# A helical minibinder against an Immunity 53 family protein

The surface covered by the binder was a sheet of strands, bordered by loops and a short helix, on an Immunity 53 family protein from Xanthocytophaga. It offered aromatic and aliphatic side chains among many acidic ones. All structures and binding effects described here were computed, and none was measured.

Target: MNVLKWLEDWYANECNGDWEHGFGIKIETLDNPVWNVTIDLEETALEDVVIPYQYFEKQEGDFYGFKIENKQYNAFGDPSKLEFLLLNFQKIVEDTIRGPEM

Starting 80-residue binder: MNREERERKKAERERKREINNLFIQALILLRRLERRGSGNESIARIVRELYHILMSAESSGNKEKFEALVEIAKALLEAV

Modelled complex:
């Protein structure tokens, strides 16, 4: 299943008549340039997950970083990284739901 | 949660997002400056000091420091 369809399903499952009025998903670009992905996690299965800043750079112009802090997924990457940033989120969600032993 | 509390939490999240956006912008500019200035001891020293300021600004949430870092890094990149 492609990650966009997976993200649609995840968002639809979090919508309960209340969550979507205060929380959501933002995908935007910043002037670096970078993709910047922000996903609210309060009242979701990931509410208690904390991941410190991680940054990876292969070379100039090939990089990404992310964290989960204060009940929010924050991720950024160079212009080629949008799909990867979403796949990274999907992996974290699936690891959290299944647990490490899976 | 009442309307006033919901609006206050939303405003706080938006401010934190602005700080995080500035942190990302400054970080990437400093990484670029470090890479392009490789082998230049004066640039390396400046970059180390700017990283210290970046981390201090992150922990304090000082928006003006982030904005200054971005402008300084941009100016230095034009000079290298």
């Amino acid at each position: 299943m492609n990650v966009l369809k997976w993200l649609e399903d995840w968002y639809a499952n979090e919508c309960n008549g209340d969550w979507e009025h205060g929380f959501g998903i933002k995908i935007e670009t910043l002037d670096n340039p970078v993709w910047n992905v922000t996903i609210d996690l309060e009242e979701t299965a990931l509410e208690d997950v904390v991941i410190p800043y991680q940054y990876f750079e292969k070379q100039e112009g090939d990089f990404y970083g992310f964290k989960i802090e204060n009940k929010q997924y924050n991720a950024f990457g160079d212009p080629s990284k949008l799909e990867f940033l979403l796949l990274n989120f999907q992996k974290i969600v699936e690891d959290t739901i299944r647990g490490p032993e899976m | 949660m009442n309307r006033e509390e919901r609006e206050r939490k939303k405003a706080e999240r938006e401010r934190k997002r602005e700080i995080n956006n500035l942190f990302i912008q400054a970080l990437i500019l400093l990484r670029r400056l470090e890479r392009r200035g490789s082998g230049n001891e004066s640039i390396a020293r400046i970059v180390r000091e700017l990283y210290h300021i970046l981390m201090s600004a992150e922990s304090s949430g000082n928006k003006e420091k982030f904005e200054a870092l971005v402008e300084i890094a941009k100016a230095l990149l034009e000079a290298v």

The binder's first helix supplied nearly all the starting contacts, with its Ile24 and Ile28 against a patch formed by the target's Leu30, Tyr55, Phe63 and Phe76. Each trial made substitutions in the reference, meaning the best design up to that point, and was compared with it.

## Along the first helix

Trial 1 put tyrosine in place of the binder's Lys16, which was expected to help. The lysine had no lasting target contact, whereas the tyrosine hydrogen-bonded to the target's Glu69 and rested against Asn70 and Gln72. A broad ring may have suited this edge better than a flexible chain. Tyr16 entered the reference.

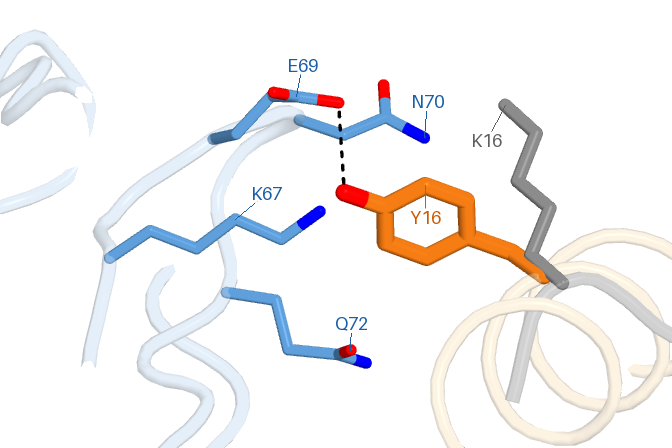
Tyrosine in place of Lys16 near the target's Lys67, Glu69, Asn70 and Gln72, with the old side chain gray, the new one orange and target residues blue. Dashes in these pictures mark polar contacts in a single prediction; a bond that most other predictions lack is treated as absent in the text.

In trial 2, histidine in place of the binder's Arg32 was expected to hurt. Arginine had grazed the target's Asn32 and Glu60, and histidine grazed only Glu60. Losing a long, positive side chain near an acidic loop may have mattered, as may the loss of Tyr16's hydrogen bond elsewhere. Arg32 stayed.

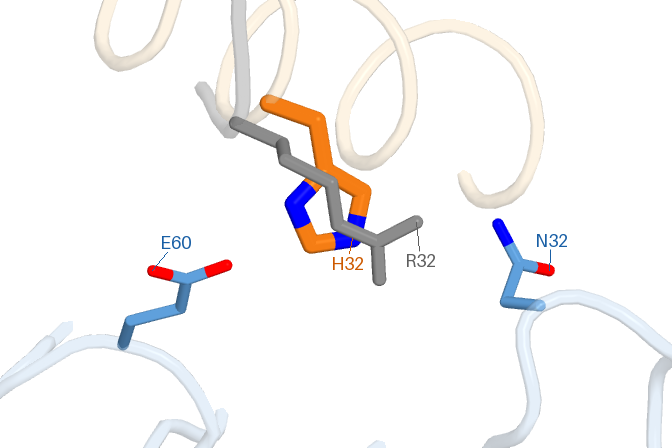
Histidine in place of Arg32, with the target's Asn32 and Glu60.

## The target's Tyr53, Tyr55 and Glu57

Trial 3 combined histidine in place of Leu27 with glutamine in place of Lys74, and the pair was expected to help. Like leucine, histidine lay against the target's Tyr53 and Tyr55, but its polar ring also hydrogen-bonded to Tyr53. On the binder's third helix, Gln74 gave up the lysine's faint contact with the target's Asp31. This trial could not divide the credit, and both were kept.

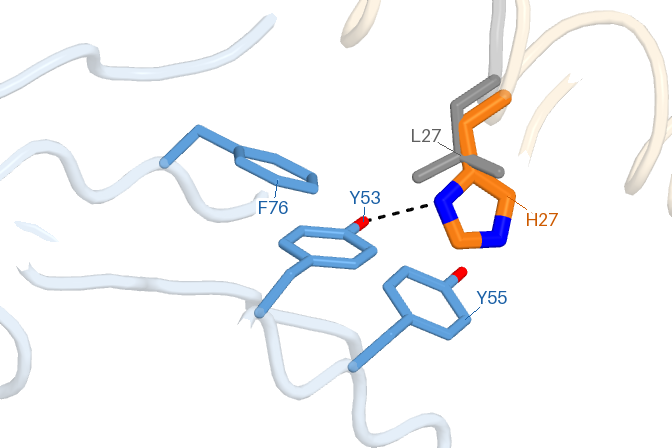
Histidine in place of Leu27, with the target's Tyr53, Tyr55 and Phe76.

Methionine in place of Gln25 and glutamine in place of Arg31, tried together in trial 4, were expected to hurt. Methionine only brushed the target's Asp31 and Asn32, much as glutamine had brushed Asn32. Neutral Gln31 still leaned on the target's Tyr55 but lost arginine's salt bridge to Glu57, a plausible though unisolated cause. Neither was adopted.

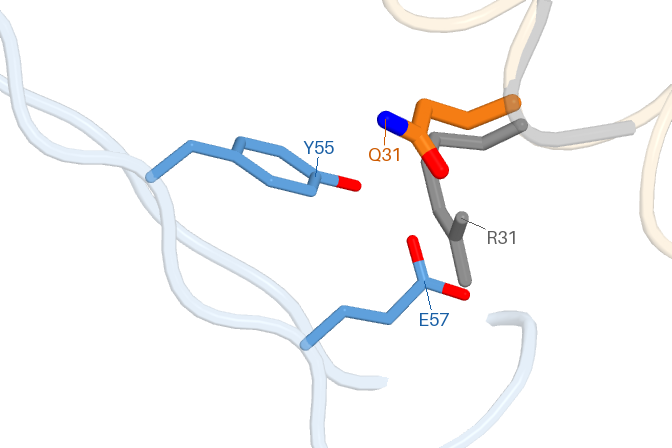
Glutamine in place of Arg31, with the target's Tyr55 and Glu57.

Tyrosine in place of the binder's Arg35 was expected to help in trial 5. Arginine had formed a salt bridge with the target's Glu57 and touched Glu60. Tyrosine lay against both, hydrogen-bonding to Glu57 and to the backbone of Glu60. With the binder's Arg31 already pairing with Glu57, a polar ring may have offered more than a second charge. Tyr35 was carried forward.

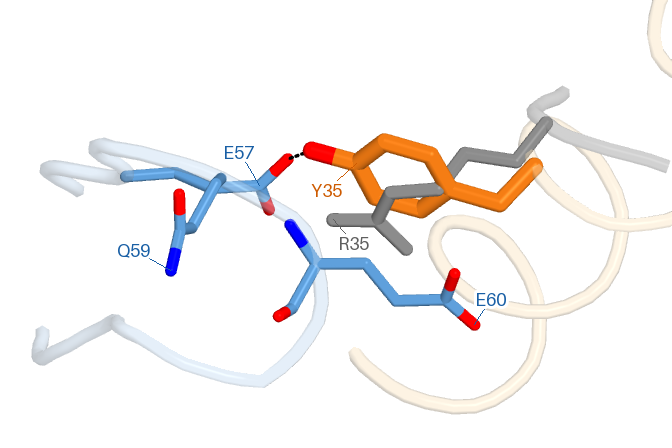
Tyrosine in place of Arg35, with the target's Glu57, Gln59 and Glu60.

## The binder's N-terminal end

Trial 6 placed arginine at the binder's Lys9 and was expected to make no real difference. Both side chains formed a salt bridge with the target's Glu42, suggesting that either positive group would serve. The reference kept lysine.

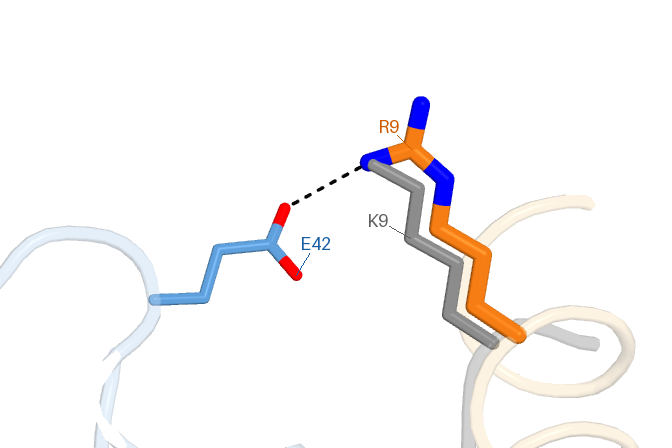
Arginine in place of Lys9, with the target's Glu42.

Trial 7, with leucine in place of Arg6 and asparagine in place of Tyr16, was also expected to leave binding about level. Leucine still touched the target's Gly22 but lost His21 and the salt bridge to Asp18, while Asn16 made no lasting contact. New hydrogen bonds from the binder's Lys10, Asn20 and Asn21 may have compensated. Neither substitution was kept.

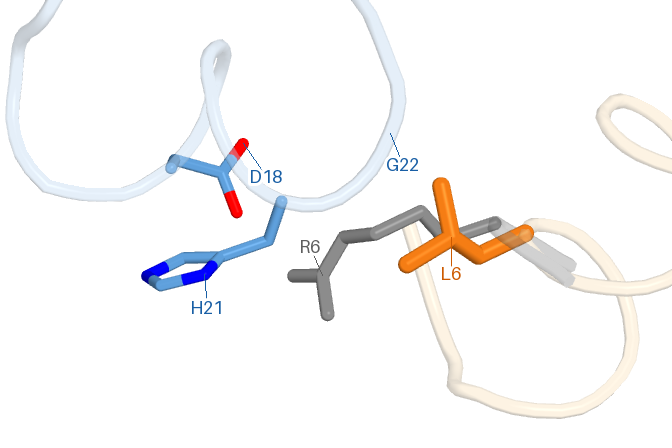
Leucine in place of Arg6, with the target's Asp18, His21 and Gly22.

## The middle of the sheet and its margins

In trial 8, lysine in place of the binder's Asn21 was expected to help. Asparagine had hydrogen-bonded to the target's Glu28 and rested on Leu30. Lysine kept the Leu30 contact and made a salt bridge with Glu28, so its hydrocarbon stem and charged tip probably each found a suitable neighbor. Lys21 joined the reference.

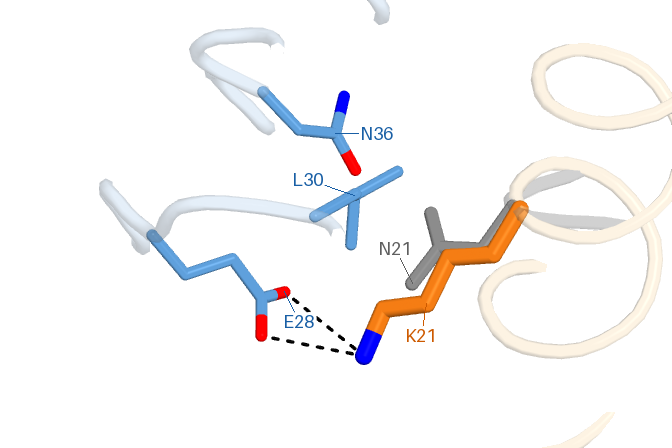
Lysine in place of Asn21, with the target's Glu28, Leu30 and Asn36.

Trial 9 restored leucine in place of His27, a reversal expected to hurt. Leucine still contacted the target's Tyr53 and Tyr55, but the hydrogen bond to Tyr53 vanished, as did the contacts of the binder's Met55 and Glu58 with that ring. This single substitution supported a contribution from histidine itself, probably through its combination of packing and polarity. His27 remained.

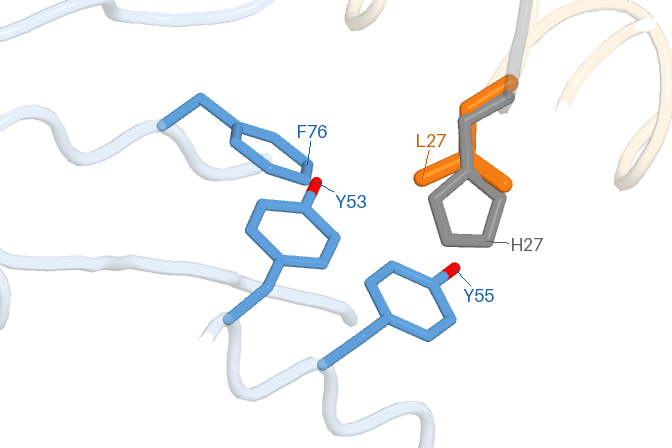
Leucine in place of His27, with the target's Tyr53, Tyr55 and Phe76.

Trial 10 brought alanine in place of Glu7, methionine in place of Arg13, threonine in place of Gln25 and tryptophan in place of Leu77, a set expected to help. Arg13 had formed a salt bridge with the target's Asp40 and a hydrogen bond to the backbone of Gly22. Met13 lost these, kept the contact with Phe23, lay against Asp40 and made a backbone hydrogen bond with Gln72.

Thr25, like glutamine, only skimmed the target's Asn32, and binder positions 7 and 77 had no lasting target contact before or after. Meanwhile, the binder's Tyr16 lost its hold on Glu69 and Gln72. No single substitution could be credited, and all four were carried forward.

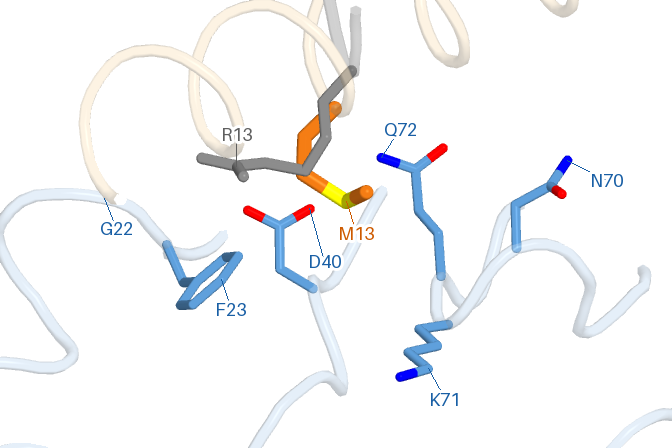
Methionine in place of Arg13, with the target's Gly22, Phe23, Asp40, Asn70, Lys71 and Gln72.

For trial 11, phenylalanine in place of the binder's Tyr16 was expected to change little. Both rings rested on the target's Asn70. With the Glu69 hydrogen bond already gone, the hydroxyl apparently added little. Tyrosine stayed.

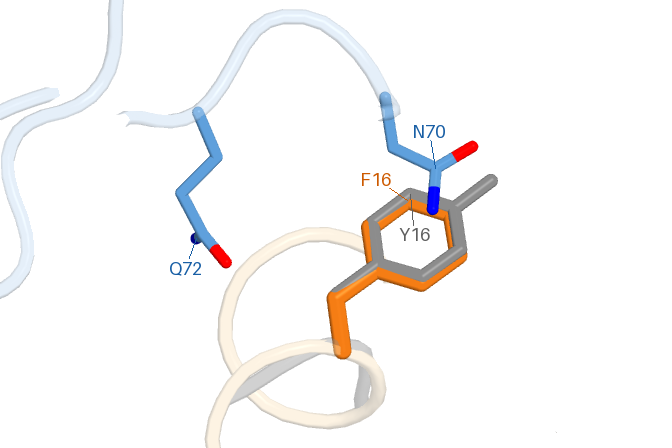
Phenylalanine in place of Tyr16, with the target's Asn70 and Gln72.

Proline in place of Lys21 and serine in place of His27, paired in trial 12, were expected to hurt greatly. The binder could no longer be placed reliably on the target, so new contacts could not be read. Proline tends to break a helix and could not replace the salt bridge to the target's Glu28, while serine was probably too small to span Tyr53 and Tyr55. Either could have been responsible, and both were discarded.

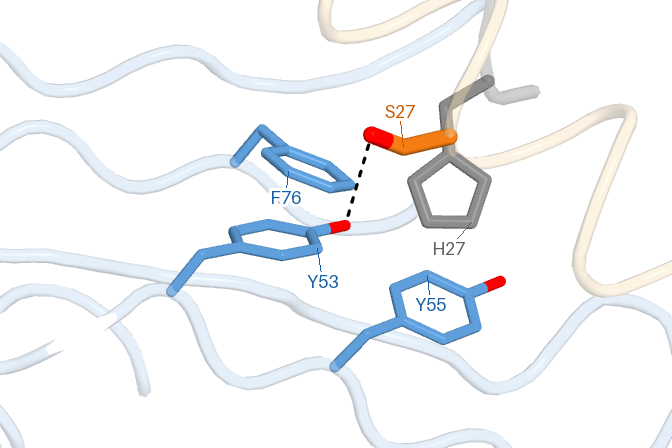
Serine in place of His27, with the target's Tyr53, Tyr55 and Phe76.

Trial 13 put valine in place of Met55 on the binder's second helix, and this was expected to hurt severely. Methionine had only grazed the target's Tyr53, and valine made no lasting contact, too small a difference to explain the result. The long, unbranched methionine may have supported the binder's own helix packing. It was retained.

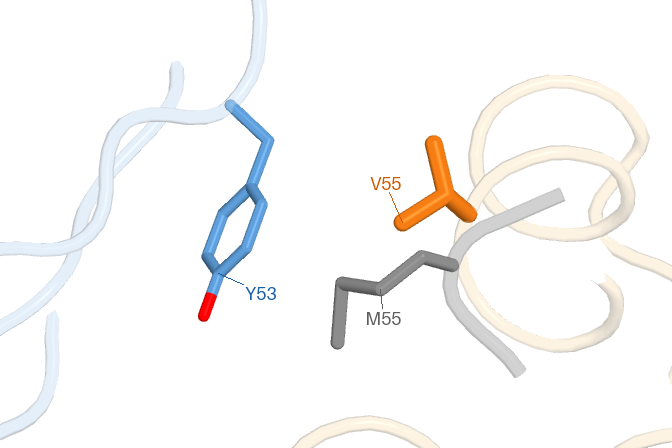
Valine in place of Met55, with the target's Tyr53.

## Around the target's Gly22 and Tyr53

Asparagine in place of the binder's Lys10 was expected to have little effect in trial 14. Lysine had rested on the target's Gly22, which asparagine only just reached, and the binder's Arg6 lost a salt bridge to Glu43. These peripheral contacts seemed to count for little. The reference was unchanged.

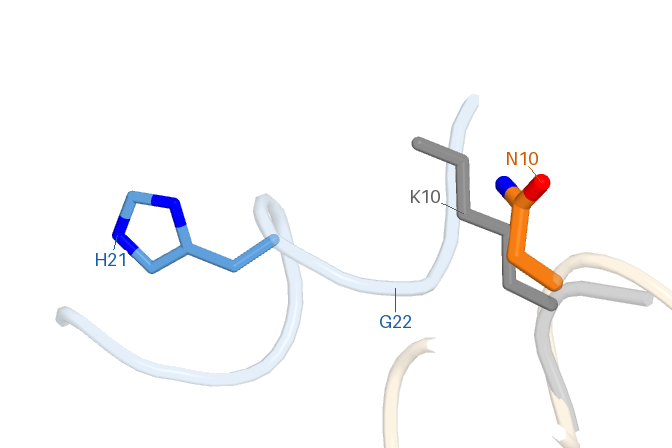
Asparagine in place of Lys10, with the target's His21 and Gly22.

Trial 15 paired serine in place of Lys10 with leucine in place of Thr25 and was expected neither to help nor to hurt. Serine kept the contact with the target's Gly22 and added a hydrogen bond to its backbone. Leucine settled against the target's Asp31, where threonine had skimmed Asn32. The added contacts brought no predicted gain, and neither substitution was adopted.

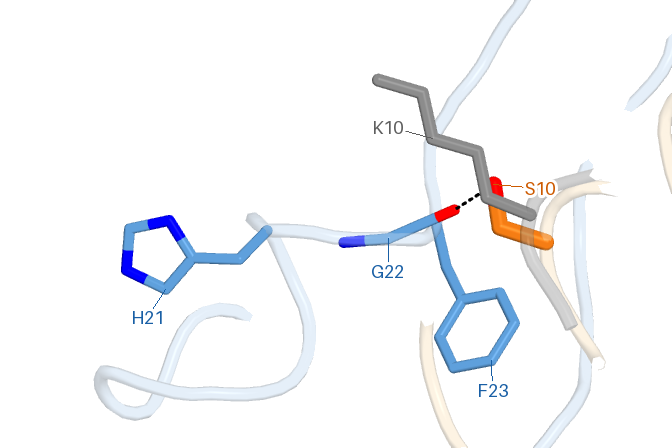
Serine in place of Lys10, with the target's His21, Gly22 and Phe23.

In trial 16, arginine in place of His27 and leucine in place of Met55 were expected to hurt badly. Arginine touched the target's Tyr55 but lost both the packing and the hydrogen bond with Tyr53. The binder's Leu55 and Glu58 also had no lasting contact with that ring. Its release may explain the outcome, though the substitutions' separate effects were unresolved. Both were dropped.

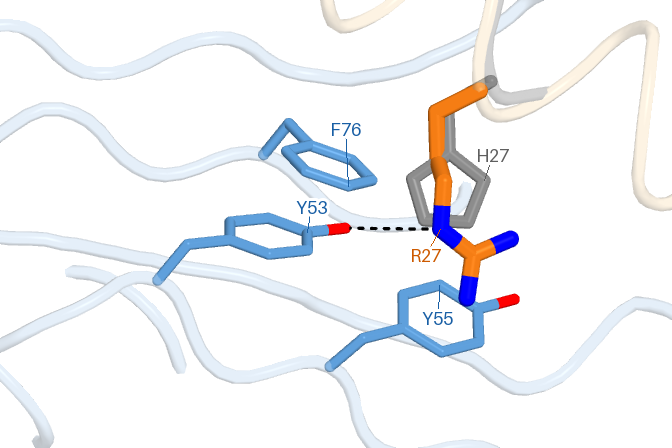
Arginine in place of His27, with the target's Tyr53, Tyr55 and Phe76.

## The whole interface

The best design overall came from trial 10. It carried Ala7, Met13, Tyr16, Lys21, Thr25, His27, Tyr35, Gln74 and Trp77, and was predicted to bind far better than the start, with a confidently modelled interface.

Final binder: MNREERARKKAEMERYREINKLFITAHILLRRLEYRGSGNESIARIVRELYHILMSAESSGNKEKFEALVEIAQALWEAV

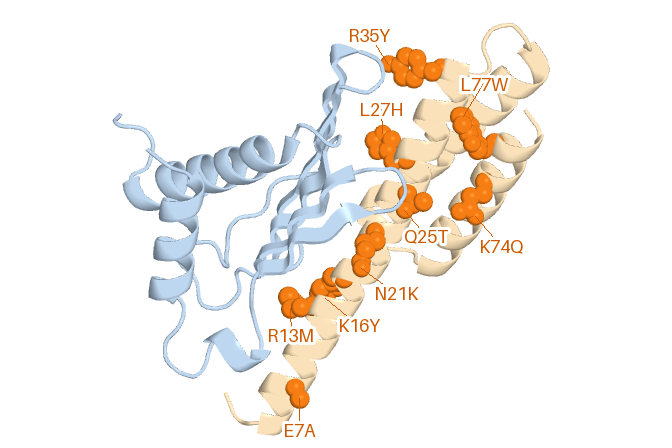
The final complex, with the target pale blue, the binder pale orange and side chains that differ from the start as orange spheres.

For this target, the predictions favored a helix with a hydrophobic center and polar flanks. The binder's Ile24 and Ile28, never varied, covered the target's Leu30, Tyr55, Phe63 and Phe76. The clearest preferences were for binder lysine at 21 to reach Glu28 across Leu30, histidine at 27 to pack against and hydrogen-bond with Tyr53, and tyrosine at 35 to engage Glu57 and Glu60. They also favored keeping the binder's Met55 and Arg32 and, less certainly, Arg31 opposite Glu57.

At the edges, either aromatic ring served at binder position 16 and either positive side chain at 9, while position 10 tolerated smaller polar residues. The predictions argued against histidine at 32, against shorter branched side chains at 55, against replacing His27 with residues unable to hold the target's Tyr53 in the same way, and, with less direct evidence, against proline in the middle of the binding helix.